The target was the HicB family antitoxin of a toxin-antitoxin system from Solobacterium moorei.

Target sequence: MEVSFMLSVYPACFFIENEGYSVIFPDLNYLATEGETLSDALNNATECLASYLYKPLPDQIINPPSKLADVSLEKVAKKINSSVEAGSFVKLVSVDAEQYAKKYF

Starting binder sequence: KSERKKILEKILRKLQQMDVERLARIVEAVADIDVDDEDFIESVAKAVFNDGDVDADDDFRFSGRRSFRRAYSIVHRLYRLFKILL

In silico complex, binder last:
């Protein structure tokens, strides 16, 4: 029995918004998703990461992941013309994109 | 299905090159469109590749409270759809 070991891990910024959370992956060309609740945002971040990394296009922008400590909410927010609300945070998101795709795609 | 996959690939390549202001305009153009695959993909393609009537038919102005989140999440939706069609 073969078990996948291609776990990908990328930091994502979770910005608090009036109607939920915005999620941004700064190393993946500011790939974004969202959620109405924290649980939704976390689940969508996992799906978003899997959707992006599974069988990438030849010229798709995939940079090496930044260290969690090196990700600045302020710098990322500035890049997307937004601001940082209190309680926003950075969290590592992980997924095995091939296993995710086999199960859900 | 094959045609939708090709259109999605072209859209994704273009979106990768866009700045925030262009992404916000795309969101404004498709804000009220359901995720119905056919209408959604065509509308995004029109906004991305052809801006023919930006001012004349825009009866909905950009609302600050929703555009940021929706503008950036459109890429997630498009990638997911493309990968499902593989």

All structures and binding outcomes here were predicted by computation, and none was measured in an assay.

The first step put leucine in place of the binder's Arg80, asparagine in place of Lys83 and glutamate in place of Leu86, and the variant lost a great deal of predicted affinity. Arg80 had formed a salt bridge with target Glu47, Lys83 had hydrogen-bonded to the target backbone at Ser51, Tyr52 and Tyr54, and Leu86 had rested against target Lys55. The variant could not be placed reliably, and the starting design remained the running best.

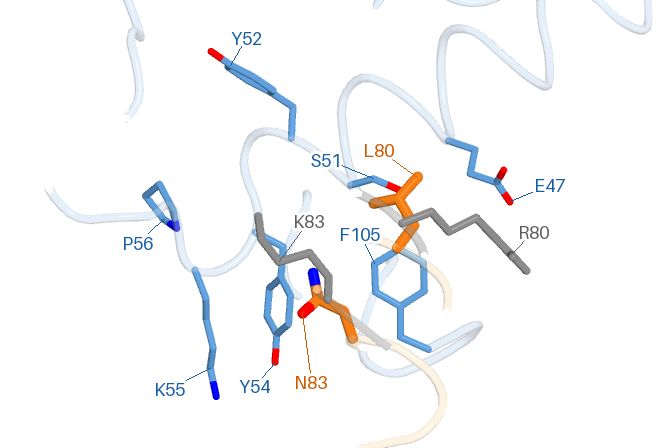
Asparagine for Lys83 and leucine for Arg80, overlaid on the earlier pose, with old side chains gray, new ones orange and target residues, including Glu47, Ser51 and Tyr54, blue. Dashes in these pictures mark polar contacts in a single prediction; the text follows the consensus of the predictions, so the two can differ.

With only glutamine in place of Arg80, the binder was predicted to grip the target far more loosely than the running best did. No dependable pose emerged. Glutamine is long and polar but neutral, which suggested that the positive charge facing target Glu47 mattered.

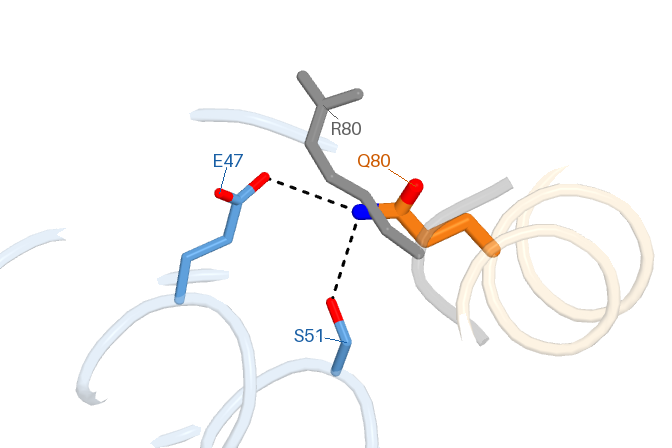
Glutamine for Arg80, beside target Glu47 and Ser51.

What leucine in place of binder Glu9 and glutamine in place of Lys83 did, basically, was reduce predicted binding sharply. Glu9 had lain against target Leu57, while the charged tip of Lys83 had donated hydrogen bonds to the target backbone. A neutral amide may have been a poor stand-in, but the substitutions came together and the new contacts were uncertain.

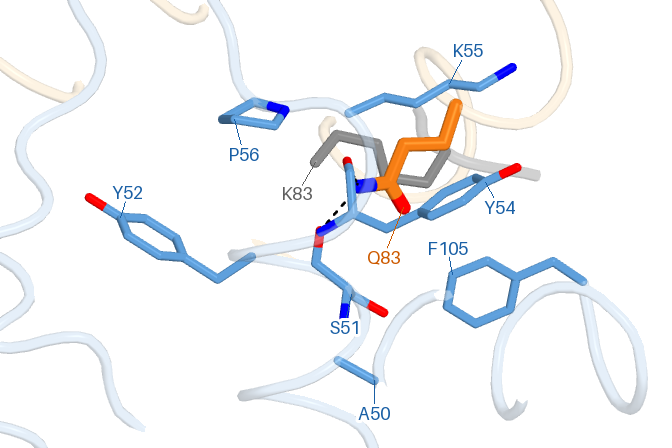
Glutamine for Lys83, near target Ser51, Tyr52, Tyr54 and Phe105.

In the variant with asparagine in place of binder His76 and methionine in place of Phe82, modelled recognition of the target was much poorer. His76 had hydrogen-bonded to the target's Thr33 and Glu47 while fitting against its Asn44 and Cys48, and Phe82 had covered target Leu57. The shorter asparagine perhaps could not span that site, though there was no trustworthy structure to check.

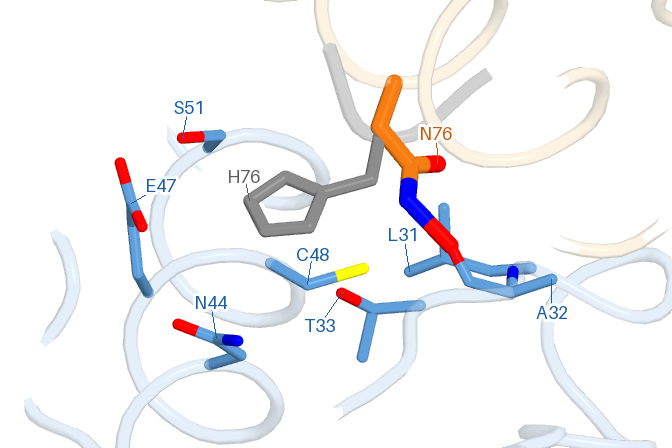
Asparagine for His76, among target Thr33, Asn44, Glu47 and Cys48.

Methionine in place of Phe82, introduced alone into the running best, shifted predicted binding unfavorably. The pose was again unsettled, but a flexible chain may have covered target Leu57 less well than a flat ring. The loss was smaller than in the previous step, implying that replacing His76 had added harm of its own.

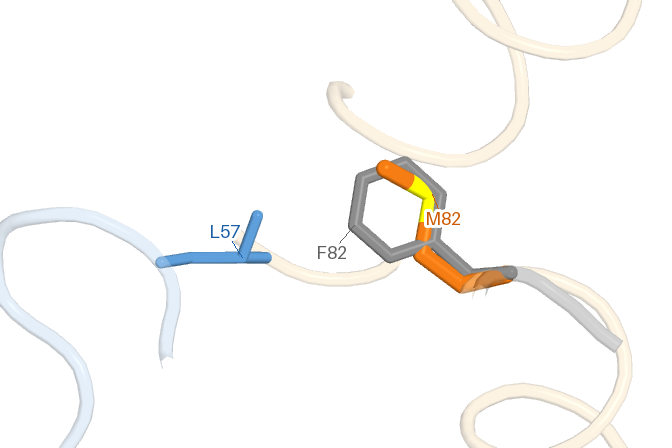
Methionine for Phe82, next to target Leu57.

The binder with threonine in place of Val20, serine in place of Arg69 and asparagine in place of Ile84 lost much of its computed affinity. Val20 and Ile84 had made hydrophobic contacts with target Ile80 and Phe105, respectively, and Arg69 had formed a salt bridge with target Glu34. Small polar residues probably suited these roles poorly, but the complex was too uncertain to show which mattered most.

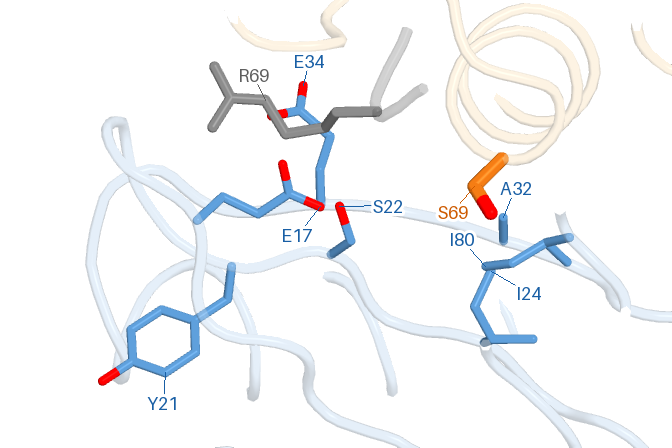
Serine for Arg69, overlaid on the earlier pose near target Glu17, Ser22 and Glu34.

Once tyrosine stood in place of His76, the binder was expected to hold the target much more loosely than the running best did. It found no convincing placement. The larger ring may have crowded the site or failed to reproduce histidine's hydrogen bonds to target Thr33 and Glu47.

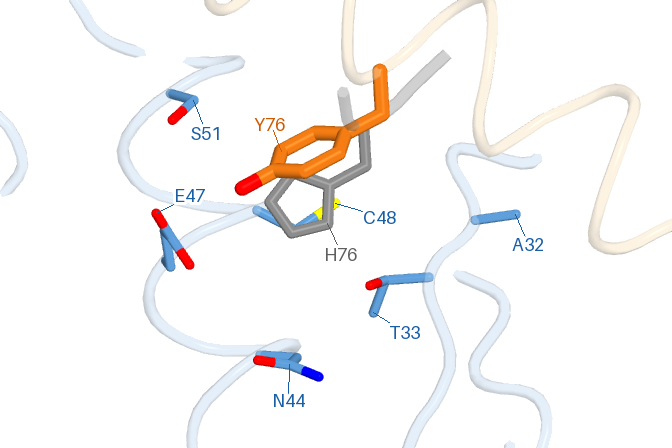
Tyrosine for His76, with target Thr33, Asn44, Glu47 and Cys48.

The effect of phenylalanine in place of binder Val20, with glycine in place of both Ser63 and Tyr72, was to boost predicted binding greatly. Val20 had reached only the target's Ile80, whereas Phe20 also met its Tyr30 and Lys79. Position 63 went from no lasting contact to grazing target Asn81. Tyr72 had lain against target Ile24, Ala32 and Ile80, while Gly72 merely brushed target Ala32 and Thr33.

Elsewhere, binder Phe68, Arg69 and Tyr79 gained contacts with target Ile24, Tyr21 and Leu31, respectively, although binder Gln16 lost a hydrogen bond to the backbone of target Asp59. Adding one ring and removing another may have let the helices settle better, but no substitution could be credited alone. All three were carried into the new running best.

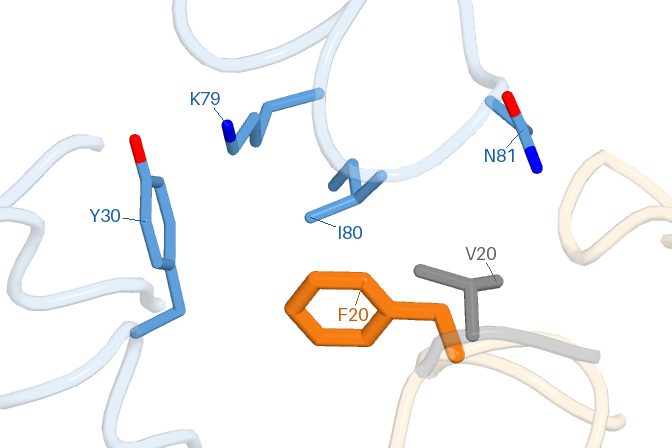
Phenylalanine for Val20, near target Tyr30, Lys79 and Ile80.

With isoleucine in place of binder Ser73 and phenylalanine in place of Lys83, predicted recognition was far poorer. Ser73 had sat against target Glu34, a possibly awkward neighbor for a hydrophobic branch, and a phenyl ring could not supply lysine's hydrogen bonds to the target backbone. Where the new side chains lay remained unclear.

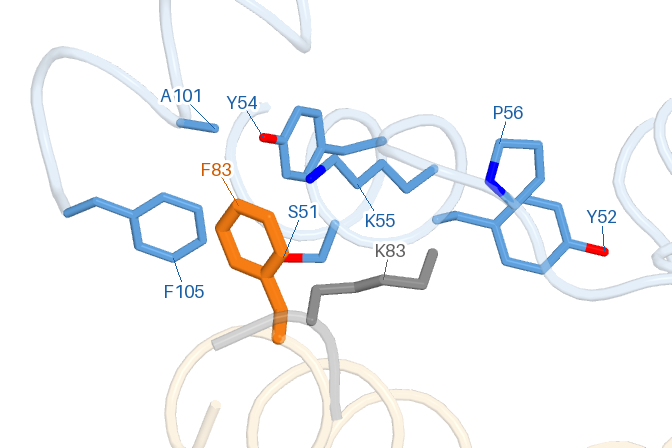
Phenylalanine for Lys83, near target Ser51, Tyr54, Ala101 and Phe105.

Glutamine in place of Phe68, tryptophan in place of His76 and glutamine in place of Arg80, added to the running best, shifted computed binding very unfavorably. Phe68 had contacted target Glu17, Ser22, Ile24 and Ile80, while His76 and Arg80 had both engaged target Glu47. No reliable pose resulted, in keeping with the earlier substitutions at 76 and 80.

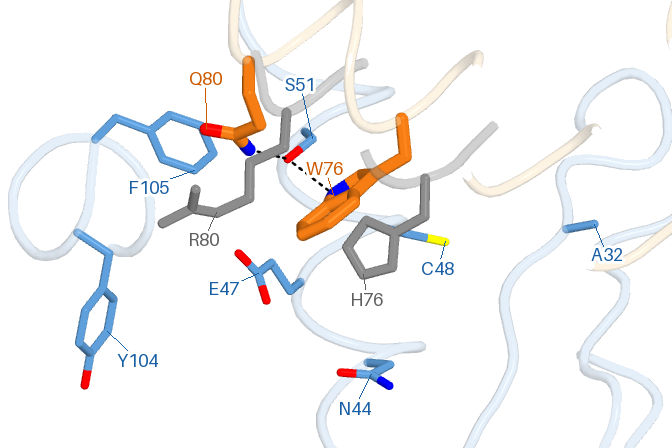
Tryptophan for His76 and glutamine for Arg80, around target Asn44, Glu47 and Cys48.

The variant with leucine in place of binder Arg65, threonine in place of Val75 and valine in place of Leu86 suffered a large drop in predicted affinity. Arg65 had only skimmed the target, whereas Leu65 nestled against target Phe15, Glu17, Ile80 and Ser82. Position 75 stayed in faint contact, and Val86 still met target Lys55. Contacts elsewhere were both gained and lost, and they did not explain the drop.

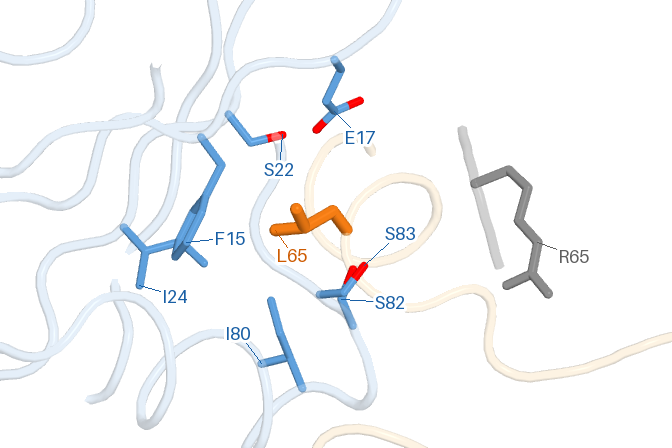
Leucine for Arg65, with the old binder overlaid on the new pose near target Phe15, Glu17, Ile80 and Ser82.

Given alanine in place of Gln16, tyrosine in place of Phe20 and proline in place of Ser73, the binder was predicted to grip far more loosely than the running best. Ala16 gave up hydrogen bonds to target Asn29 and Ile61, and Tyr20 kept only target Ile80 among the old ring's partners. Pro73 still touched target Glu34, but proline may have distorted its helix. Any of these could have contributed.

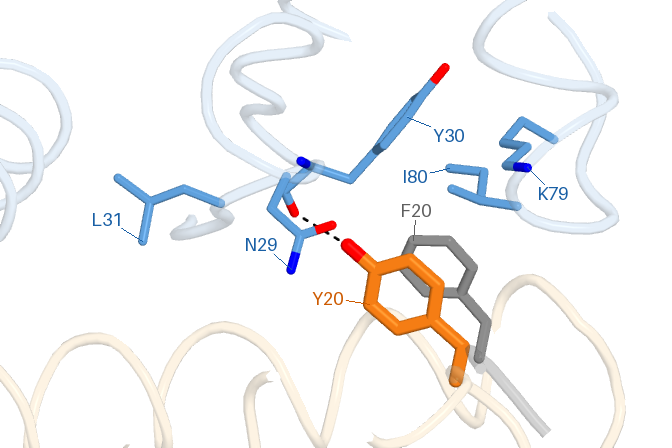
Tyrosine for Phe20, near target Tyr30, Lys79 and Ile80.

What phenylalanine in place of binder Lys83 did on its own was cut predicted binding steeply. The variant had no well-defined position on the target. In this sequence, the ring apparently could not make up for lysine's hydrogen bonds to the backbone of target Ser51, Tyr52 and Tyr54.

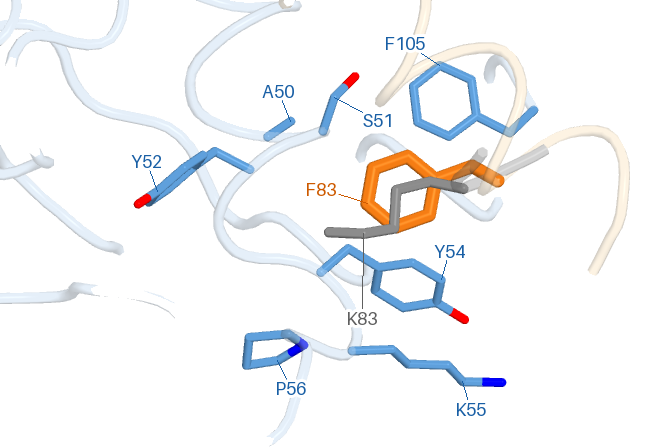
Phenylalanine for Lys83, beside target Ser51, Tyr52, Tyr54 and Phe105.

In the variant pairing phenylalanine in place of binder Lys83 with glutamine in place of Leu86, modelled recognition was better. Phe83 lacked lysine's hydrogen bonds but kept its contacts with the target's Ser51, Tyr54 and Phe105 and added Ala101 and Tyr104. Where Leu86 had simply leaned on target Lys55, Gln86 also hydrogen-bonded to that residue's backbone and touched target Tyr54.

Only Gln86 distinguished this variant from the previous one. It plausibly restored a polar anchor on the same stretch of target, letting the ring use its aromatic surroundings, although it was never tried without Phe83. Both substitutions joined the running best.

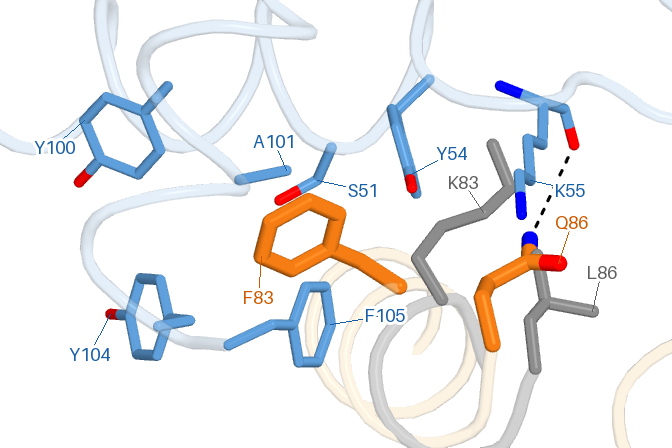
Phenylalanine for Lys83 and glutamine for Leu86, with target Tyr54, Lys55, Ala101, Tyr104 and Phe105.

Glycine in place of Ser67 and leucine in place of Phe83, put into the running best, moved predicted binding in the unfavorable direction. Leu83 kept most of the ring's partners but missed target Tyr104, and binder Gln86 no longer packed against target Lys55. Gly67 lost a glancing contact with target Glu17 and may have loosened its helix, so the cost could not be assigned to leucine alone.

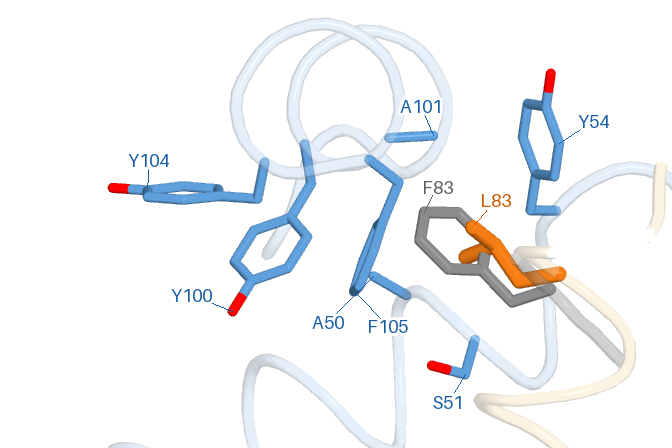
Leucine for Phe83, among target Tyr54, Ala101, Tyr104 and Phe105.

The binder carrying methionine in place of Leu12, proline in place of Glu21 and aspartate in place of Phe68 lost computed affinity heavily. Leu12 and Glu21 had hardly reached the target, but Phe68 had rested on target Ile24 and Ile80. A charge against that hydrophobic patch was one plausible cause and proline in a helix another, with no credible pose to separate them.

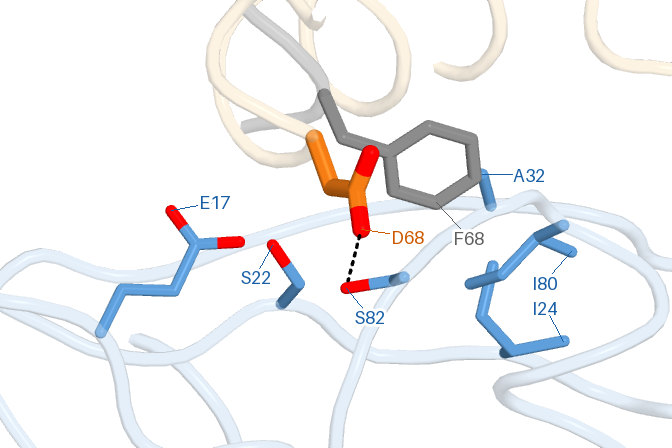
Aspartate for Phe68, near target Glu17, Ile24 and Ile80.

Once leucine was in place of Phe62 and asparagine in place of Tyr79, the binder's expected grip was much looser than that of the running best. Position 62 made only light contact before and after. Tyr79 had pressed against target Leu31 and Tyr52, which the shorter Asn79 scarcely reached, so lost packing there seemed the likelier cause.

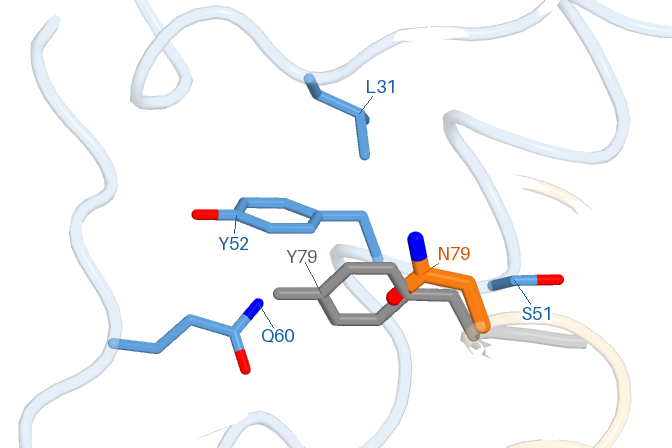
Asparagine for Tyr79, near target Leu31, Ser51 and Tyr52.

The effect of glutamate in place of binder Arg69 was a large reduction in predicted binding. Arginine had lain among target Glu17, Glu34 and Glu36, forming a salt bridge with Glu34. Glutamate lost that bridge and brought a like charge close to target Glu17, probably turning attraction into repulsion. Farther away, binder Gln86 lost its hold on target Lys55.

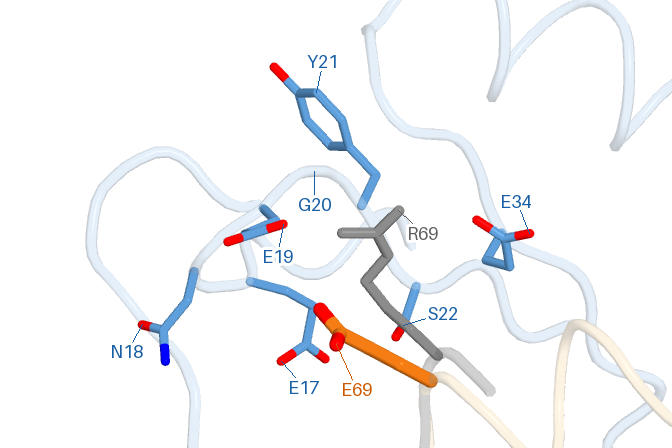
Glutamate for Arg69, with target Glu17, Glu19 and Glu34.

With valine in place of binder Phe68, predicted recognition of the target was better. Val68 kept the contact with target Ile80 but gave up target Ile24. Binder Phe20 picked that residue up, leaving target Tyr30 and Lys79, and binder Gln16 gained a hydrogen bond to target Tyr52. The smaller, still hydrophobic side chain may have made room for Phe20, and it was kept.

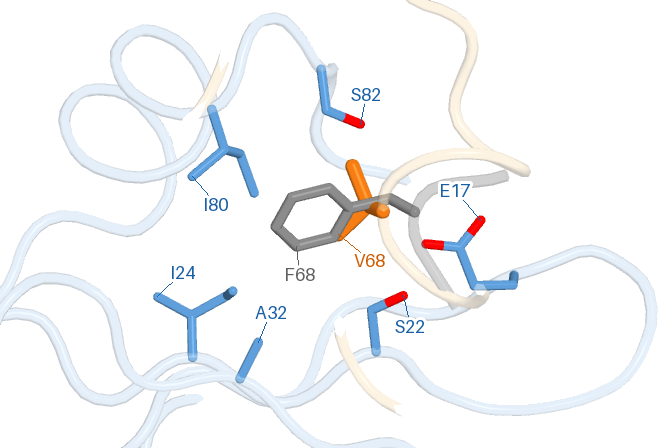
Valine for Phe68, near target Ile24, Ala32 and Ile80.

That design was the best overall, predicted to bind far better than the start and with a confidently modelled interface. It carried Phe20, Gly63, Val68, Gly72, Phe83 and Gln86.

Final binder sequence: KSERKKILEKILRKLQQMDFERLARIVEAVADIDVDDEDFIESVAKAVFNDGDVDADDDFRFGGRRSVRRAGSIVHRLYRLFFILQ

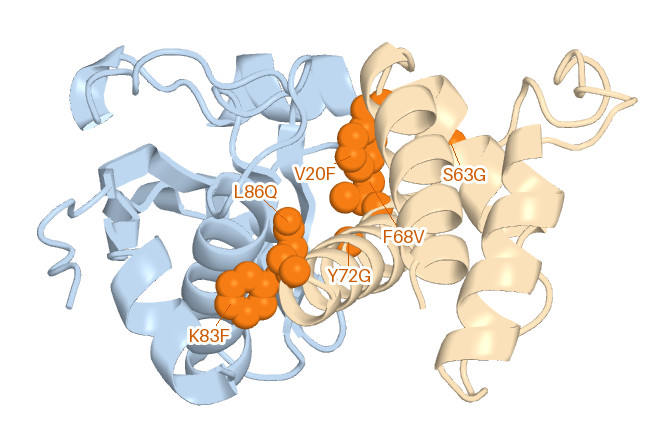
The whole final complex, with the target pale blue, the binder pale orange and side chains that differ from the start as orange spheres.

The predictions favored a binder whose fourth helix met the target's acidic residues with Arg69 at target Glu34, Arg80 at target Glu47, and His76 hydrogen-bonding to target Thr33 and Glu47. From the first helix, Arg13 paired with target Asp59 and Gln16 added hydrogen bonds.

For the target's hydrophobic patch of Ile24, Ala32 and Ile80, they favored phenylalanine at binder position 20 alongside a modest valine at 68 and glycine at 72. Rings were also preferred at 79, against target Leu31 and Tyr52, and at 82, against target Leu57. Position 83 needed either lysine bonding to the target backbone or phenylalanine accompanied by Gln86.

The changes to avoid, on these predictions, were reversing the charge at 69, neutralizing 80, replacing His76, installing Phe83 without its partner and, less certainly, putting polar residues at 68 or proline within a helix.